Researcher: The target is a bacterial clan AA aspartic protease, possibly just one domain of it. The site is mostly strands and loops.

Target sequence: MISGSVRNREAIIEIEVSAPGQPPQQVAAVIDTGYNGYLTLPGQLVTALRLPFVGHRRGTLADGSVTRLDVYLATVPWHGHPKEVLISQAAGAPLIGMSLLDGSRMTVDVVDGGDVTIDELP

Starting minibinder, 87 residues: SEEELLHLIRLIARDVAGDNEGLDKETNTMDWYMTAPDPDDPSIIYDYVFRFRKESDGIVSVDYTATPINVGGGESEEFEEELDMNQ

Folding the sequences together gives this model.
């Protein structure tokens, strides 16, 4: 069972993030059901964790301009098993998206200090 | 190695099947760029351009071109495959 708490109206859990062959580090991440990906991390944390760069994709911003979206590889223990995830670098708090939550039941008591629980579905 | 490359391709296809980051909704494609050594001869460095296409029901097709960049205009390589991400 994965657990966390609500703070400042954000559902927050702590996860372990590691590069291959590196010790894991605890990261507090905000659950964002509006984000379809796996996990975002800010650039400073990507660097501190020594995450390997694995390529980039082309992104188009709302104004039609094209930008480079760099992607990194990490391992996160998820429901007791190591899971490889592709990390999108983004400013701000680390975000957990729906792709990482896939196959889980999340329960959130939406009050300050409320419980967040994430259980694996059968 | 070739095994590591194929593993990365499958991870990217997993993201594409989920209709995730960078997918062009009009074409259902996403381009991915990386630079990596030849799995059999690490002195040769390739620029890869992958095109992932979300087909249907968890099926993702991928093709790529690998262009050598450090051997003075060597021949490009091409590859194409369909991946079933429902497995």
């Amino acid at each position: 069972m994965i657990s966390g708490s609500v703070r400042n109206r954000e559902a927050i859990i702590e996860i372990e993030v590691s590069a291959p062959g590196q010790p894991p580090q605890q990261v507090a991440a905000v659950i964002d059901t509006g984000y379809n990906g796996y996990l975002t991390l800010p650039g400073q944390l990507v660097t501190a964790l020594r995450l390997p760069f694995v390529g980039h994709r082309r992104g188009t911003l709302a104004d039609g301009s094209v930008t480079r979206l760099d992607v990194y590889l990490a391992t996160v223990p998820w429901h007791g098993h190591p899971k490889e995830v592709l990390i999108s670098q983004a400013a701000g708090a680390p975000l957990i998206g729906m792709s990482l939550l896939d196959g889980s039941r999340m329960t959130v008591d939406v009050v300050d200090g409320g419980d967040v629980t994430i259980d694996e579905l059968p | 190695s070739e095994e590591e490359l194929l593993h990365l391709i499958r991870l990217i296809a997993r993201d594409v099947a989920g209709d995730n980051e960078g997918l062009d909704k009009e074409t259902n494609t996403m381009d991915w760029y990386m630079t990596a050594p030849d799995p059999d001869d690490p002195s040769i460095i390739y620029d890869y351009v992958f095109r992932f296409r979300k087909e249907s029901d968890g099926i993702v097709s991928v093709d790529y071109t690998a262009t050598p960049i450090n051997v003075g205009g060597g021949e490009s390589e091409e590859f194409e495959e369909e991946l079933d991400m429902n497995q």

Modeller: The binder's first helix lies against target Y38, E84 and L86, its next loop reaches Y35 and G37, and its first strand runs beside V54 to R57. All structures and outcomes here are computed, not measured.

Researcher: What comes of G to F at position 18, W to F at 32 and S to P at 76?

Modeller: The design ranks better and becomes the reference. F32 keeps the packing on target V54, G55 and V71 and adds H56, but loses R57 and the tryptophan's hydrogen bond to V54's backbone. F18 grazes the target and P76 makes no steady contact. No single edit can take the credit.

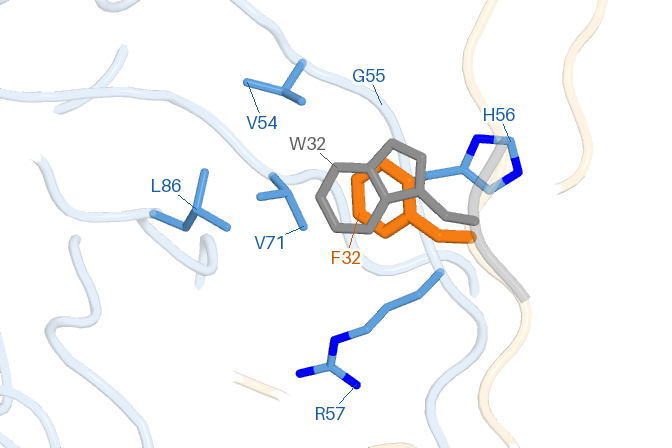
W to F at position 32 near target V54, G55, H56 and V71, with the old side chain gray, the new orange and target residues blue. These views use one predicted model apiece and draw its polar contacts as dashes; a bond that most other predictions lack is treated as absent in the text.

Researcher: And I to V at position 12, E to R at 21 and F to Y at 32?

Modeller: That scores far below the reference, with no reliable docking. Binder E21 forms a salt bridge with target R57, so an arginine there might be repelled, though the edits can't be separated.

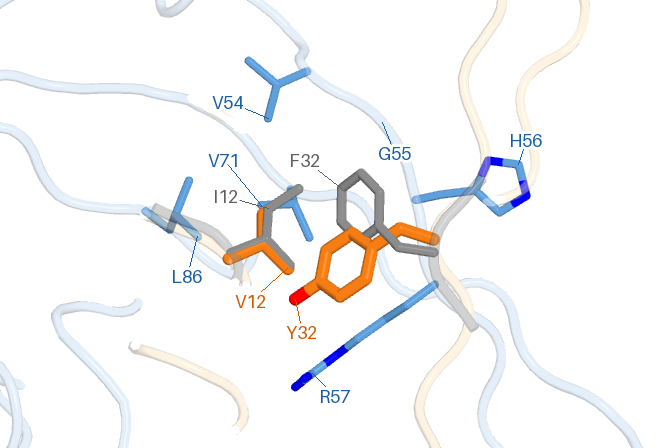
F to Y at position 32 and I to V at 12, with target V54, R57, V71 and L86.

Researcher: What about I to N at position 12, V to A at 16 and F back to G at 18?

Modeller: The calculation favors these, and they carry forward. N12 still touches target L86, and its amide adds a hydrogen bond to R57. That arginine's salt bridge switches from binder E21 to D15. A16 and G18 make little or no contact. Better polar pairing around R57 is a plausible cause.

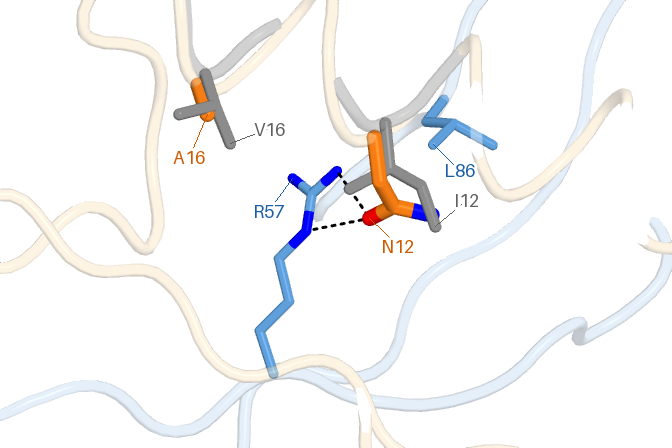
I to N at position 12 and V to A at 16, with target R57 and L86.

Researcher: D to Y at position 15?

Modeller: It is predicted to diminish binding greatly. The ring packs on target G37, Y38 and R57 and hydrogen-bonds to S88, but the salt bridge goes, as do hydrogen bonds from binder R14 and E21. Extra packing apparently can't replace that polar network.

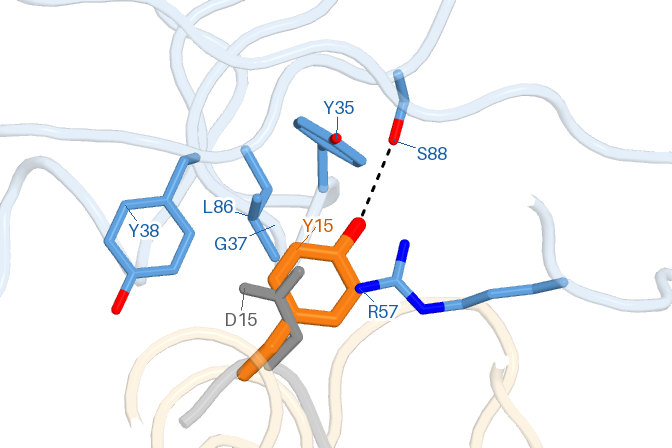
D to Y at position 15, with target G37, Y38, R57 and S88.

Researcher: How does N to P at position 12 fare?

Modeller: It ranks far worse. Proline keeps contact with target L86 but cannot hydrogen-bond to R57. Despite new salt bridges elsewhere, binder H7 and L8 lose target E84 and V54, suggesting that proline distorts the helix.

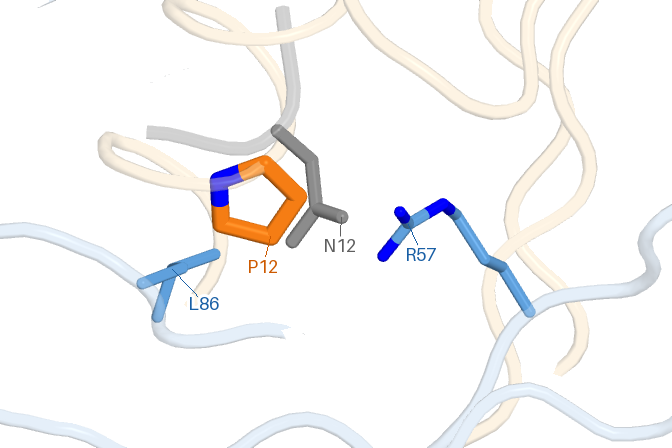
N to P at position 12, with target R57 and L86.

Researcher: Take L to N at position 11, G to E at 18 and F to Y at 32.

Modeller: The calculation strongly disfavors them. N11 hydrogen-bonds to target E84 instead of packing on it, Y32 likewise trades packing on V54 for a backbone hydrogen bond, and E18 bonds to Y38. The new bonds may not repay the lost nonpolar contact.

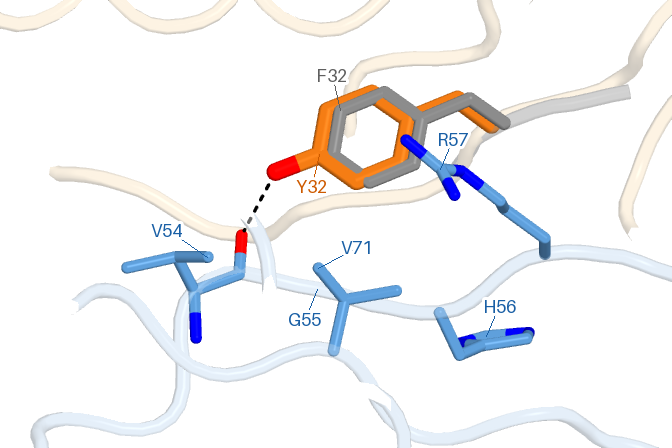
F to Y at position 32, with target V54, G55, H56, R57 and V71.

Researcher: L to Y at position 11, D to E at 31 and F to M at 32?

Modeller: This design scores far below the reference and has no dependable placement. Binder D31 is peripheral, while L11 and F32 pack directly on the target, so those are the likelier suspects.

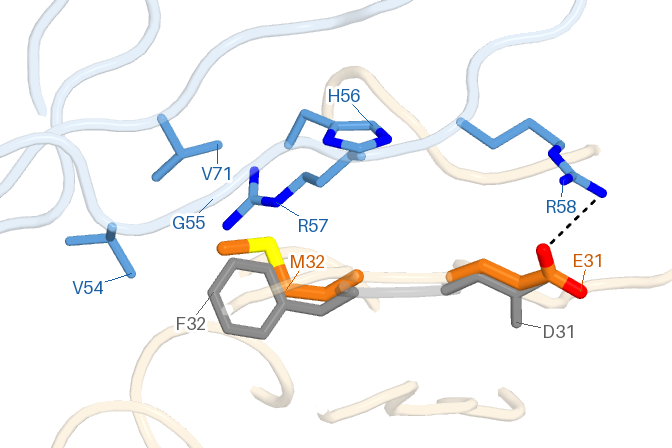
F to M at position 32 and D to E at 31, with target V54 to R58 and V71.

Researcher: What does F to I at position 32 do alone?

Modeller: It ranks about level, so F32 stays. Isoleucine packs only on target R57, but binder M34 now reaches V54 and D15 touches L86. Those gains may compensate, and the ring seems not to be essential.

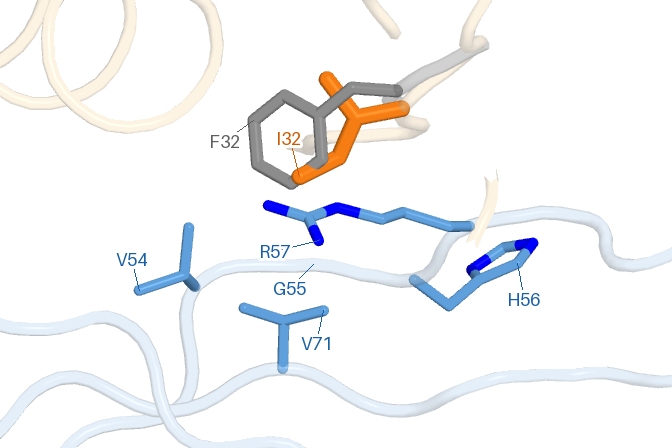
F to I at position 32, with target V54, R57 and V71.

Researcher: Suppose we have D to Q at position 15, N to Q at 20 and Y to Q at 33.

Modeller: The design ranks far worse, and its binding mode is uncertain. The edits remove the charge facing target R57, lengthen the side chain at G37 and S99, and take the ring off H56 and R58. Any could matter.

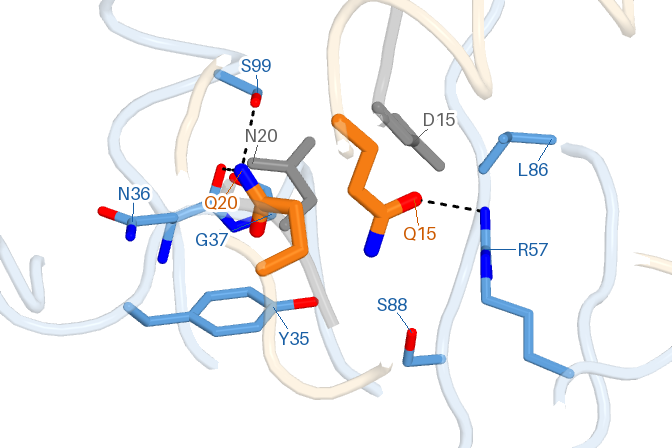
N to Q at position 20 and D to Q at 15, with target G37, R57 and S99.

Researcher: R to Y at position 14?

Modeller: Predicted binding is sharply diminished. Tyrosine still packs on target Y38 and reaches S99 and D102, but arginine's hydrogen bonds to Y38 and the E84 backbone vanish. Binder L11 and E21 also lose contacts, so that long hydrogen-bond donor probably helps seat the helix.

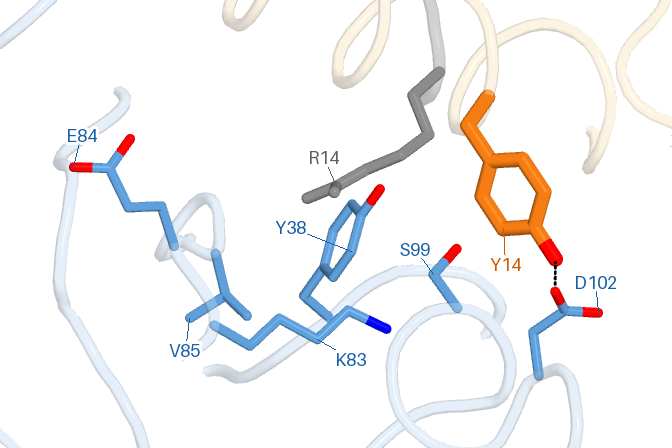
R to Y at position 14, with target Y38, E84, S99 and D102.

Researcher: And L to Q at position 11, N to M at 12 and D to E at 31?

Modeller: They are heavily disfavored, leaving no trustworthy predicted arrangement. A polar group replaces the leucine on target L86, and methionine lacks the amide that bonds to R57. Either might be responsible.

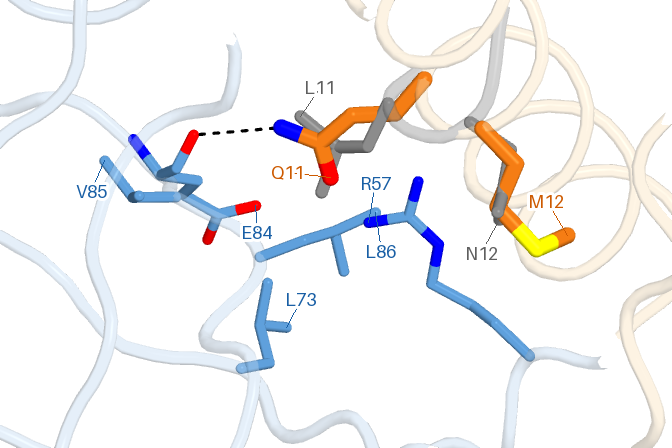
L to Q at position 11 and N to M at 12, with target R57, E84 and L86.

Researcher: How about D to E at position 15, E to Y at 21 and G to T at 22?

Modeller: That scores below the reference. E15 keeps the salt bridge to target R57, but Y21 leaves Y35 and S88, T22 has no steady partner, and binder R14 loses its hydrogen bonds. Keeping the charge pair appears insufficient.

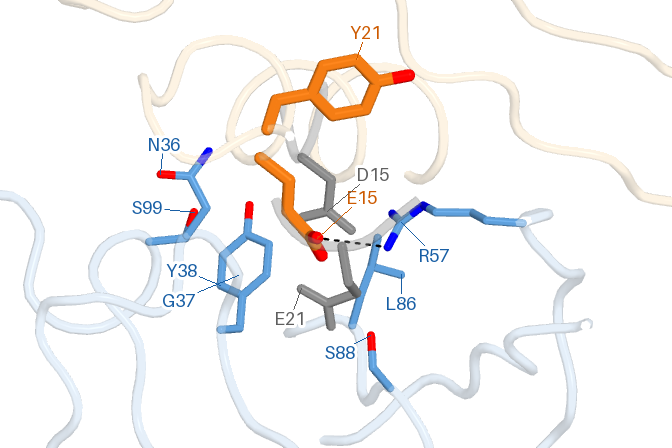
D to E at position 15 and E to Y at 21, with target N36, Y38, R57 and S88.

Researcher: N to D at position 20, E to D at 21 and F to N at 32?

Modeller: These rank far worse, with no convincing complex. The loop's side chains change charge or reach near target G37 and Y35, and a small polar residue replaces the ring on V54 and V71. The blame can't be assigned.

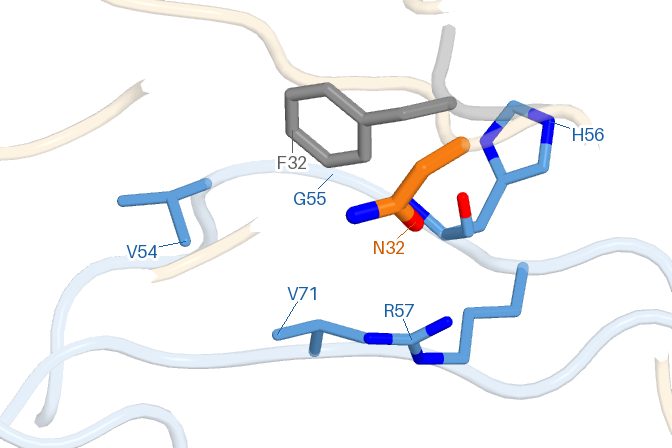
F to N at position 32, with target V54, R57 and V71.

Researcher: L to F at position 83 of the binder?

Modeller: The ranking is essentially unchanged, and the edit isn't kept. Neither side chain on this fourth strand steadily touches the target.

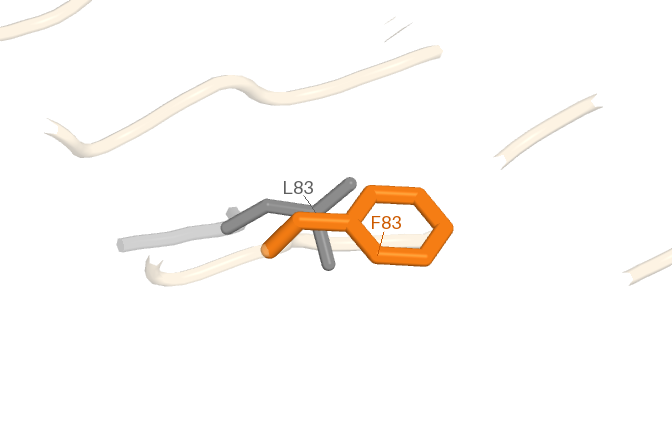
L to F at position 83, with no target residue close enough to draw.

Researcher: G to N at binder position 58?

Modeller: It scores on a par with the reference, which stands. This loop position has no lasting target contact before or after.

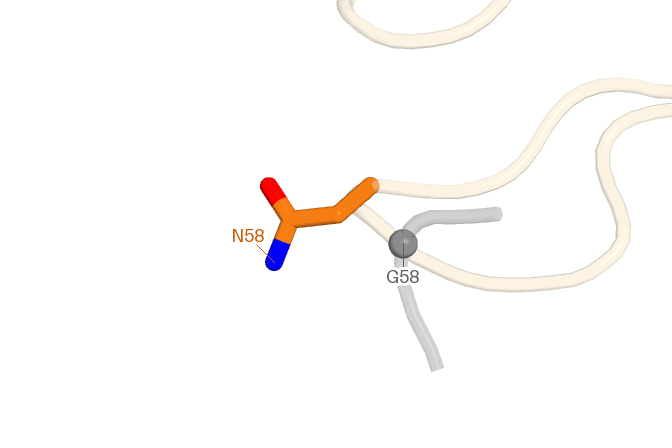
G to N at position 58, with no target residue within drawing range.

Researcher: What of R to M at position 14, E to Y at 21 and F to S at 32?

Modeller: Together they are predicted to diminish binding severely. M14 packs on target Y38 without arginine's hydrogen bonds. Y21 leaves Y35 for L69 and a backbone bond to R57. S32 bonds to the H56 backbone but gives up the ring's packing. Each loss could contribute.

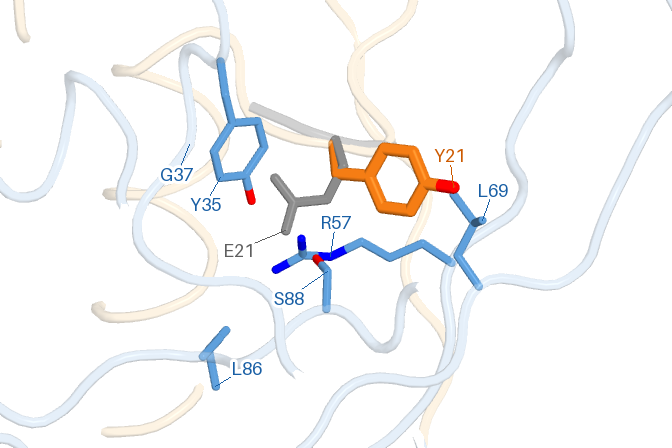
E to Y at position 21, with target Y35, R57, L69 and S88.

Researcher: E to L at position 81?

Modeller: It is predicted to boost binding and becomes the reference. Neither residue at this fourth-strand position makes steady target contact, so the contacts don't explain the gain.

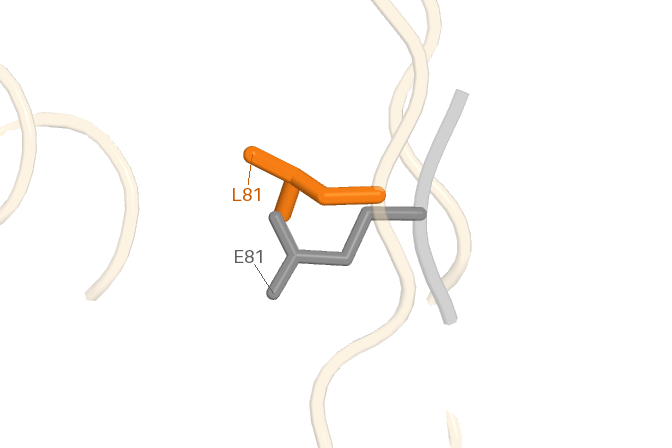
E to L at position 81, with no target residue near enough to show.

Researcher: Which design is best overall?

Modeller: That one, carrying N12, A16, F32, P76 and L81. It ranks far better than the start, with a confidently predicted interface.

Final sequence: SEEELLHLIRLNARDAAGDNEGLDKETNTMDFYMTAPDPDDPSIIYDYVFRFRKESDGIVSVDYTATPINVGGGEPEEFELELDMNQ

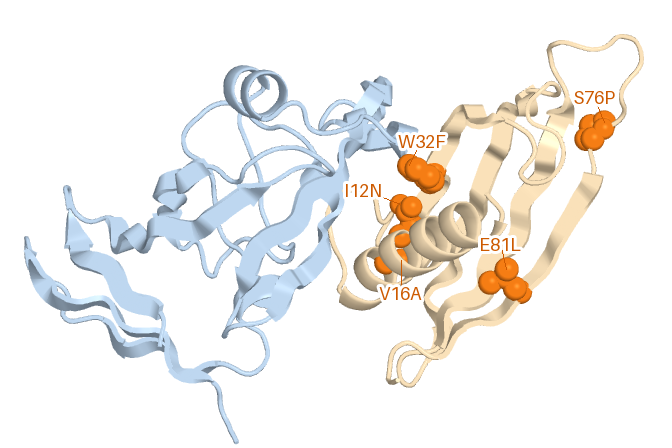
The whole final complex, target pale blue and binder pale orange, with side chains that differ from the start as orange spheres.

Researcher: So what does this target want from a binder?

Modeller: The predictions favor an unbroken helix with R14 bonding to target Y38 and the E84 backbone, and with a small acid at 15 and an amide at 12 facing R57. Binder H7 meets E84, while L8 and L11 cover V54 and L86. In the loop, N20 pairs with target S99 and E21 with Y35. On the strand, Y33 joins H56 backbone to backbone, and position 32 suits a hydrophobic side chain, phenylalanine or isoleucine.

The clearest things to avoid are proline at 12 and tyrosine at 14 or 15. Polar residues at 11 or 32 and replacements at 20 or 21 are also disfavored, though only in combination with other edits.